Client: The target is the protein with UniProt accession Q9YDZ1: MVQGLPGEFEDYLYRVIASLYRYAERLVVVDYPSSPTRRSIDLIVSLPGSRVVLIKAIYDASLISKKEVEELSAVANSLGVSAVIIAERMGREDLLTGVVYDRYGVNMVNLETFENFVSGREEVYVTRYKDIYTVSISSEKLREKRLEKGLSLGHLAYMLKTSRKSIYEYERGVMSPSVEKAEKLVDILGEEILEPIDILTSPRKPVSKRDFDKPEEALVGEKLLELGFKVSHAKRTVVDLVAGRSGEEGVGSRIMIVVKRSREGRERMMSRIMKGVKMGSILSSSLYAVVNREEKSLIKDIDYTKTIVKDVREFINDVSRGRVEENEE

The starting minibinder is: SPEELREAIRRIYEAIRIVLEAFELEEQGRLEEAMEKYREAVRILEEVLKELEKVLPRIDSEEERKAVERVIEFLREAIEIYLEFVEELEKQLGE

In silico complex, binder last:
């Protein structure tokens, strides 16, 4: 509702930060835009094993819109990293510990669930799908254990008081059993049929739309797409464009771009550049400021070791030749 | 109409690709060919801008009107920028 309730929003964000710094190798707070309900990303954490996660942290997830979550999802997909929403409730409904929810194709969990998962204390098996809770089952283990017990689809269906079609669909991975049916399956076939959920997987429905506000941004984005990058244009975070391309041993390269926005003054652009440097450092991504001649005078005091300043032609020529300077350190 | 906006966006992408071709020609030192590509892109954008300006007063939906206005704003900025590319090349060729 009103941004003027900063203690409520900041209290929860600080709770999340306090919880996660024990497990994160690095943590960066993204505080742009200033309104918590208008930001797509609140935190970036690096977990052991070089797992980078973009986090939206908000006590009541009903306060963020589809636009914020779609941007979070698209940015994560383009950079080849994970995204998660950490929240305690969705409107009138409290989020249960040990349950994965969905918010516009992004996994959503409460803080306790996330903490238990990243610490290794608890696996997560349960998803809330529409109005029911379902359990993640290994289709292969389910079929294997059924055959070991000498049970037909019909016999197992009878024991669960369900249809043969349902058992068949479980074994094909098309459908997940309810908690009640999963408990019966475990009683009959053993816990080996359970499959832990990796809550840190890529977003399920990332749609990379061509959504650009500036002609320079459009040129850069289209060229990067031509070169095989996944590209997302962003409006609700510190950078205007993110791009990523897979390499032979994983993510090959990541690029983040700041472009001067309409009616944006020097101070705001410099603030976004400095915050983008922090974001880039944890993502091992180059940060570019794409500017024209007039704009170069606005940012001449910048630390060039952290930010690469180019005009559109220079940027396009460099990426066309495969010359993308990387920030070290 | 949604179809008119969708077609305008398609033509904008065409112009963008033509500008990228111009960048490549310019890097190769083919400045006259690059200049012609920039002018072609501007022509496309100017045509789209005129078409959208004619449609704008007849749009009833506030949401659709705002979407068209955003595209018009983009077009005006793009035309200005691409004309600067043309002017820079004209100065180089005149020298």
């Amino acid at each position: 509702m009103v941004q003027g309730l900063p203690g409520e929003f900041e209290d929860y964000l600080y709770r999340v930060i306090a919880s996660l710094y024990r497990y994160a190798e690095r943590l960066v707070v993204v505080d742009y835009p200033s309104s918590p309900t208008r930001r797509s990303i609140d935190l970036i954490v690096s977990l052991p094993g070089s797992r980078v996660v973009l986090i939206k942290a908000i006590y009541d997830a009903s306060l963020i819109s589809k636009k914020e979550v779609e941007e979070l999802s698209a940015v994560a997909n383009s950079l080849g990293v994970s995204a998660v929403i950490i929240a305690e409730r969705m409107g009138r409904e409290d989020l249960l510990t040990g349950v994965v929810y969905d918010r516009y194709g992004v996994n959503m969990v409460n803080l306790e669930t996330f903490e238990n998962f990243v610490s290794g204390r608890e696996e997560v098996y349960v998803t809330r799908y529409k109005d029911i809770y379902t359990v993640s089952i290994s289709s292969e283990k389910l079929r294997e254990k059924r055959l070991e017990k000498g049970l037909s689809l019909g016999h197992l269906a009878y024991m669960l008081k369900t249809s043969r079609k349902s058992i068949y669909e479980y074994e094909r991975g098309v459908m997940s059993p309810s908690v009640e049916k999963a408990e019966k399956l475990v009683d009959i076939l053993g816990e080996e049929i359970l499959e832990p959920i990796d809550i840190l997987t890529s977003p399920r429905k990332p749609v990379s739309k061509r959504d650009f506000d500036k002609p320079e941004e459009a040129l850069v984005g289209e060229k990067l797409l031509e070169l095989g990058f996944k590209v997302s244009h962003a409006k609700r975070t510190v950078v205007d464009l993110v791009a990523g391309r897979s390499g032979e041993e994983g993510v090959g390269s990541r690029i983040m771009i700041v472009v001067k926005r309409s009616r944006e003054g020097r101070e705001r652009m410099m603030s976004r550049i400095m915050k983008g440097v922090k974001m880039g450092s944890i993502l091992s991504s180059s940060l570019y400021a794409v500017v024209n001649r007039e704009e170069k005078s606005l940012i001449k005091d910048i630390d060039y070791t952290k930010t690469i300043v180019k005009d559109v032609r220079e940027f396009i020529n460099d990426v066309s030749r495969g010359r993308v300077e990387e920030n070290e350190e | 109409s949604p179809e008119e906006l969708r077609e305008a966006i398609r033509r904008i992408y065409e112009a963008i690709r033509i500008v990228l071709e111009a960048f490549e020609l310019e890097e190769q030192g083919r400045l006259e060919e690059a200049m012609e590509k920039y002018r072609e892109a501007v022509r496309i954008l100017e045509e789209v801008l005129k078409e959208l300006e004619k449609v704008l007063p007849r749009i009833d939906s506030e949401e659709e009107r705002k979407a068209v206005e955003r595209v018009i704003e983009f077009l005006r900025e793009a035309i200005e920028i691409y004309l600067e590319f043309v002017e820079e090349l004209e100065k180089q060729l005149g020298e």

All structures and binding effects here are computed, not measured.

How do R10E and E27M affect the binder's recognition of the target?

Consultant: Predicted recognition is essentially the same. Binder position 10 makes no lasting contact with either charge. On helix 1, E27 gives up a salt bridge with the target's R321, and methionine rests against target residues N317 and S320 instead, which may be an even trade. The starting design stays.

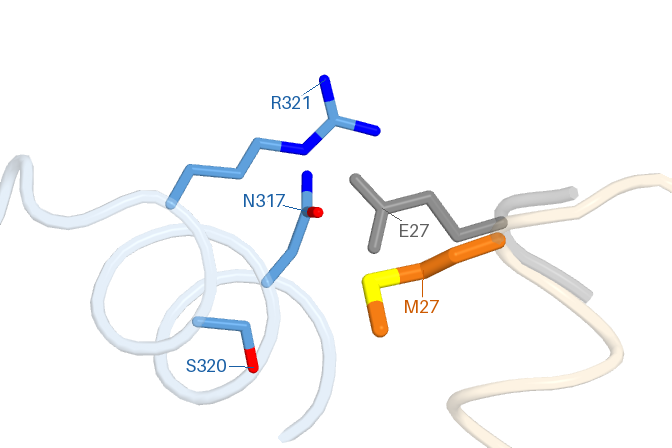
E27M is shown with the old side chain in gray, the new one in orange, and target residues N317, S320 and R321 in blue. These views use one predicted model apiece and draw its polar contacts as dashes; a bond that most other predictions lack is treated as absent in the text.

Client: Do I81L and F85Y reduce the binder's hold on the target?

Consultant: No, the predicted hold becomes firmer. Both sit on helix 3. I81 lies against the target's P215, whereas leucine, branching farther from the backbone, meets the neighbouring E216. F85 only grazes the target's R313, while tyrosine settles against it, as aromatic rings often do with arginine. The binder's Y82 loses contact with target L219. Either mutation could explain the gain, and both enter the best design so far.

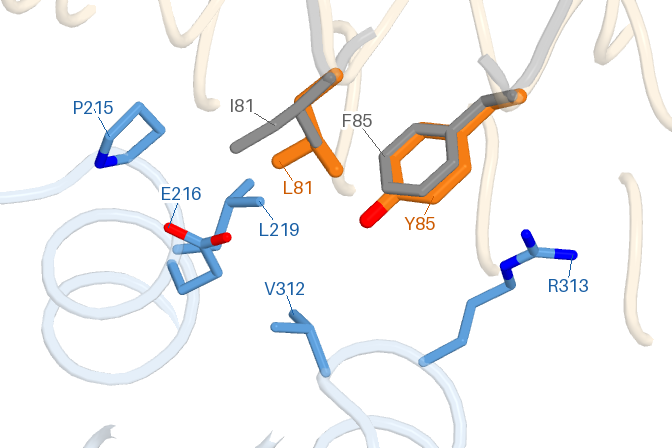
I81L and F85Y are shown with target residues P215, E216, L219, V312 and R313.

Client: Is R10E with V71I a gain-of-affinity pair?

Consultant: No, predicted affinity is about unchanged. Neither position engages the target before or after. Elsewhere, the binder's F74 shifts from target D213 to F212, Y82 regains target L219, and Y13 loses its hydrogen bond to the backbone of target R210. Neither mutation is kept.

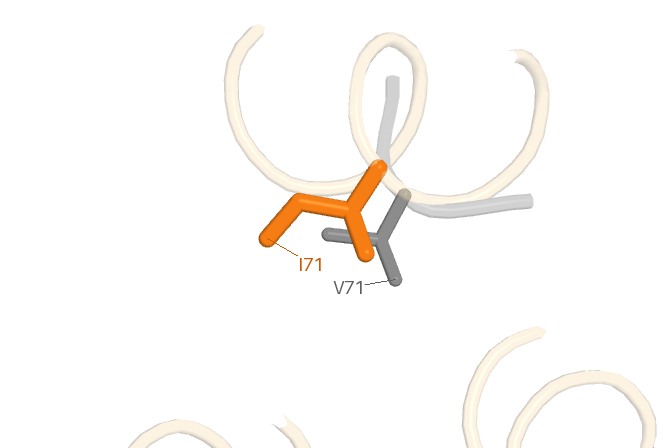
V71I is shown with no target residue close enough to draw.

Client: Do Y13N and F74M make a better or a worse binder?

Consultant: A worse binder, by prediction. Y13, on helix 1, lies against the target's R210 and E222 and hydrogen bonds to the R210 backbone. The shorter asparagine keeps none of this. On helix 3, methionine retains F74's contacts with target D213, K214 and P215 but misses A218. New salt bridges, from binder R17 to target E226 and binder R70 to target D213, do not make up the difference. Lost aromatic packing is a plausible cause, though the two mutations cannot be separated. Both are dropped.

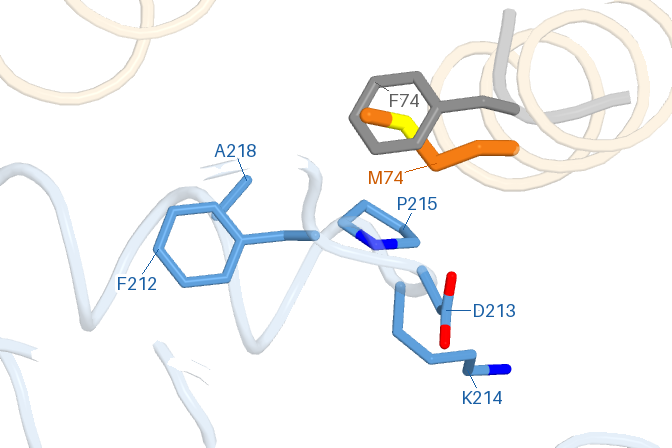
F74M is shown with target residues F212, D213, K214, P215 and A218.

Client: What do F23Y and Y85F do to recognition?

Consultant: Recognition is predicted to suffer. F23, on helix 1, sits against the target's L219, V312, R313 and I316, a largely hydrophobic patch. Tyrosine hydrogen bonds to the R313 backbone but leaves L219 and V312. The restored F85 touches L219 and R313, while the binder's Y38 gains a hydrogen bond to R313 and its E26 stops packing there. The added hydroxyl may fit poorly in this combination, but neither mutation is tested alone. Neither is kept.

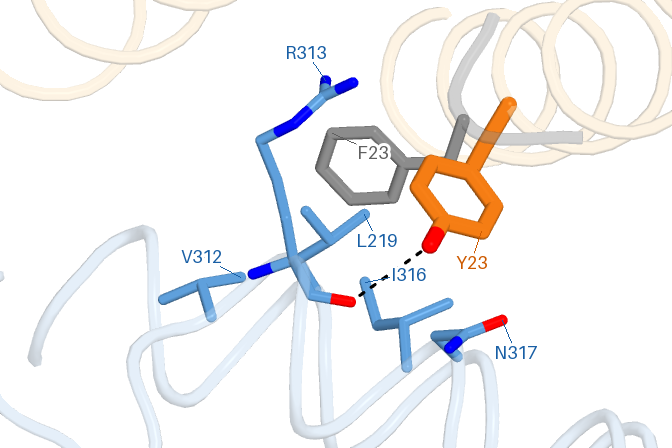
F23Y is shown with target residues L219, V312, R313, I316 and N317.

Client: Does combining R10E, F23Y and Y85W loosen the hold?

Consultant: No, the modelled hold is much the same. Binder position 10 still makes no contact. Y23 again leaves the target's L219 and V312, this time hydrogen bonding to N317. Tryptophan at 85 spans target L219 and R313, and the binder's Y82 also reaches L219. That extra coverage might compensate for what position 23 gives up, so tyrosine there seems tolerable in some settings. The best design so far is unchanged.

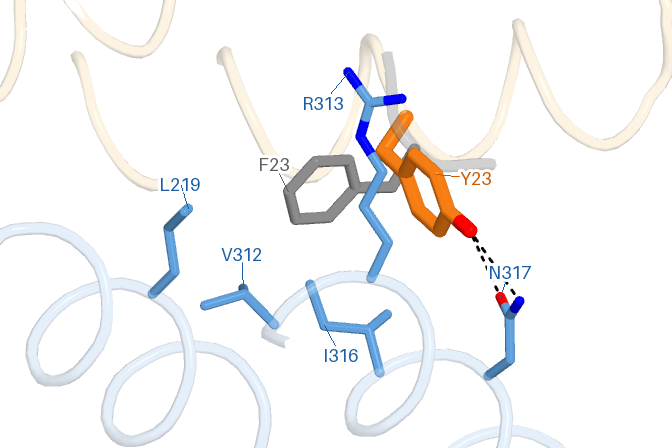
F23Y appears beside target residues L219, V312, R313, I316 and N317.

Client: Is F74D a gain-of-affinity mutation?

Consultant: No, it reduces predicted affinity. The binder's F74 covers target D213, K214, P215 and A218, where a loop runs into a helix. Aspartate keeps only K214 and adds a hydrogen bond to target S262. The binder also shifts: its L5, I9 and I12 meet target F212, while Y13 loses its backbone hydrogen bond, L20 leaves target E222 and F23 leaves target V312. As a lone mutation, this suggests the site needs a broad ring more than a small acid, even with a lysine nearby. F74 stays.

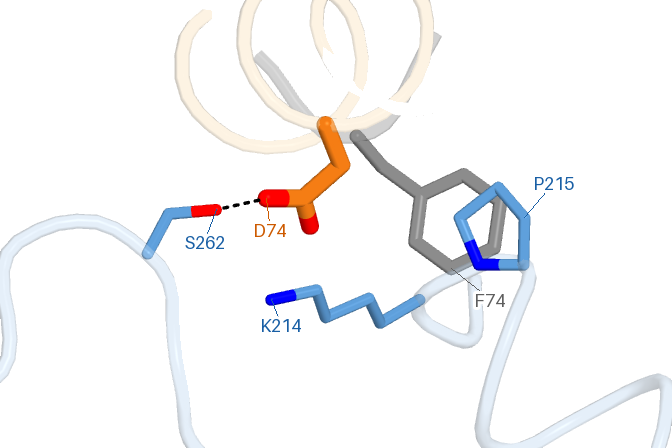
F74D is shown with the old binder laid onto the new pose, beside target residues K214, P215 and S262.

Client: Is the binder better or worse with Y38W and Y85F?

Consultant: Slightly better, in the prediction. Y38, on helix 2, just brushes the target's R313, and tryptophan has no stable contact. Without its hydroxyl, residue 85 keeps R313 and adds target V312, a natural partner for a nonpolar ring. The binder's F74, L81 and Y82 gain target F212, P215 and L219 respectively, while its L20 and F23 lose L219. The small gain cannot be assigned to either mutation. Both join I81L in the best design so far.

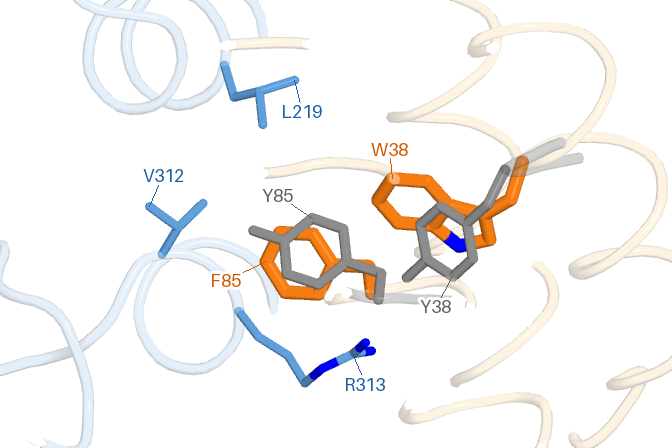
Y85F and Y38W are shown with target residues L219, V312 and R313.

Client: How does recognition respond to L25R, A67E and R70E?

Consultant: Computed recognition looks essentially the same. None of the three original residues holds a target contact, nor does R25. On helix 3, E67 forms a salt bridge with the target's K209, and E70 with its R210. The charges suit this basic loop, but exposed salt bridges compete with water, which may explain the lack of benefit. These mutations are not carried forward.

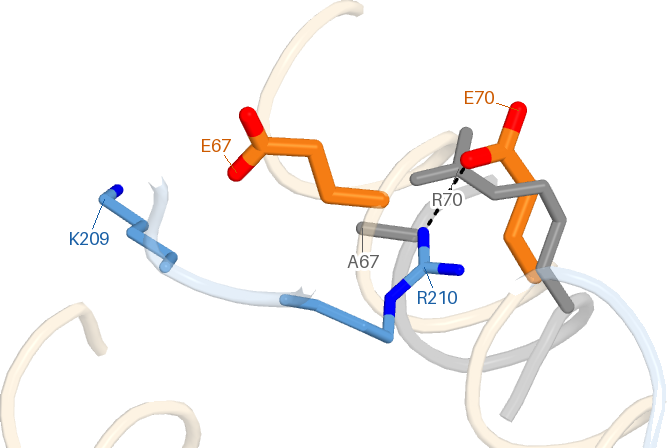
A67E and R70E are shown with target residues K209 and R210.

Client: Do L20I, E21R, K66E, A67Y and F74Y together weaken the hold?

Consultant: No, the expected hold is about the same. I20 touches the target's E222 and K223 as leucine does, and Y74 keeps phenylalanine's contacts with target F212, K214, P215 and A218. Binder positions 21 and 66 stay out of the interface. Y67 reaches target K209, which alanine does not. Binder Y13 gains a hydrogen bond to target R210 and R70 a salt bridge with target D211, while Y82 leaves target L219. The added contacts bring no clear advantage, and the set is not kept.

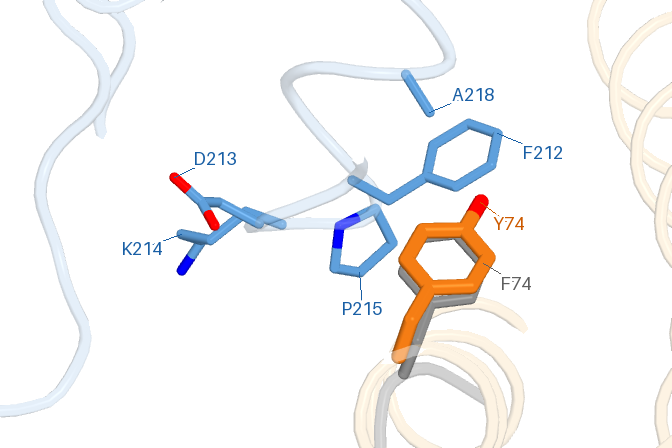
F74Y is shown with target residues F212, D213, K214, P215 and A218.

Client: Do L25R, W38Y and A67Y raise affinity?

Consultant: No, modelled affinity hardly moves. Binder position 25 remains unengaged, Y38 again skims the target's R313, and Y67 adds a hydrogen bond to the backbone of target R210. Other changes may cancel: the binder's L20 gains target L219 and I316, for example, but Y13 loses target F212 and F85 loses target R313. The best design so far stands.

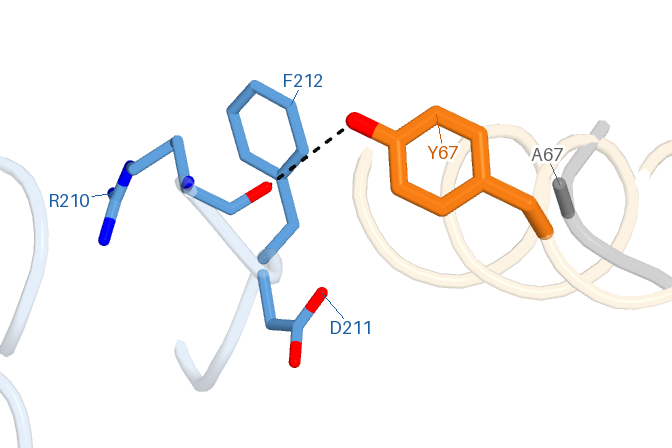
A67Y is shown with target residues R210, D211 and F212.

Client: Do E21R and K66E by themselves give a better or a worse binder?

Consultant: Neither; it is predicted to stay comparable. Both reverse a charge at a position with no persistent target contact. Salt bridges appear from binder R17 to target E222 and binder E77 to target K214, but R17 also approaches the like-charged target R210, and some packing against target F212 and L219 is lost. The pair is set aside.

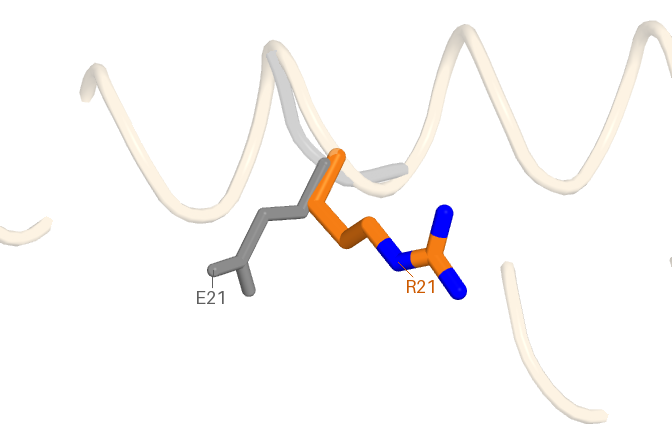
E21R is shown with no target residue near enough to include.

Client: What is the effect of R6E, K66E and A67E on recognition?

Consultant: Predicted recognition is again essentially the same. None of these binder positions keeps hold of the target before or after, so E67's salt bridge with target K209 seems to depend on context. Adding negative charge here brings no evident gain, and none of the three is retained.

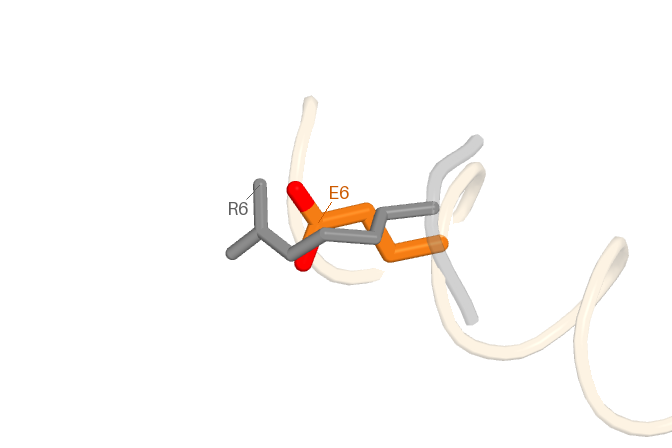
R6E is shown with no target residue within drawing range.

Client: Do L20I, E21R, W38Y, A67Y and F74Y reduce the hold?

Consultant: No, the predicted hold becomes slightly firmer. Unlike alanine, Y67 both leans on the target's K209 and hydrogen bonds to its R210 backbone. I20 and Y74 preserve their predecessors' contacts, R21 makes none, and Y38 only brushes target R313. The binder's R17 gains a salt bridge with target E222, while Y82 loses target L219 and F85 loses target R313.

Y67's double contact may help, but every one of these mutations also appears in a design with no gain, so the credit belongs to the combination. All five are kept.

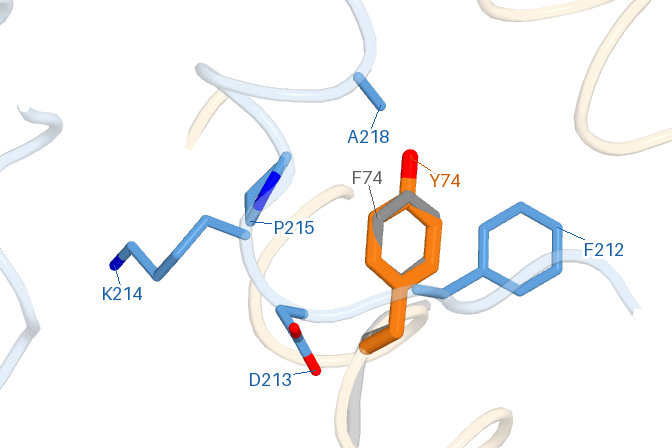
F74Y appears beside target residues F212, D213, K214, P215 and A218.

Client: Which design is best overall?

Consultant: That one, which is predicted to bind far better than the start. Positions 38 and 85 are back to their original residues, leaving L20I, E21R, A67Y, F74Y and I81L: SPEELREAIRRIYEAIRIVIRAFELEEQGRLEEAMEKYREAVRILEEVLKELEKVLPRIDSEEERKYVERVIEYLREAIELYLEFVEELEKQLGE

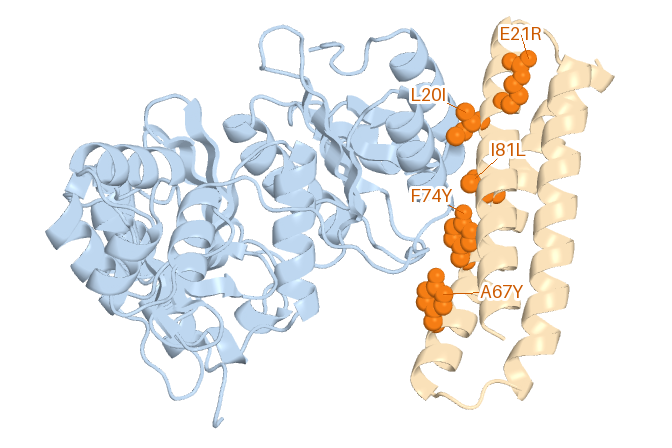
The final complex is shown with the target in pale blue, the binder in pale orange, and side chains that differ from the start as orange spheres.

Client: What does this target want from a binder?

Consultant: The predictions favor nonpolar and aromatic side chains along binder helices 1 and 3. I16, V19, F23 and F85 gather around the target's L219, with F23 also reaching target R313 and I316. I9, I12 and Y13 cover target F212, and A78 and L81 meet target P215. Binder position 74 suits phenylalanine or tyrosine, position 20 accepts leucine or isoleucine, and tyrosine at 67 can reach the target's loop at K209 and R210.

Complementary charges border this patch. The binder's R17, E24, E27 and R70 pair with the target's E222, K223, R321 and D211 respectively, and binder E26 and E88 both pair with target R313.

The predictions argue against aspartate at 74 and against removing the rings at 13 and 74 together. Phenylalanine looks safer than tyrosine at 23, where the outcome varies with the accompanying mutations. Charge reversals away from the interface, or extra salt bridges at its edge, offer little predicted benefit by themselves.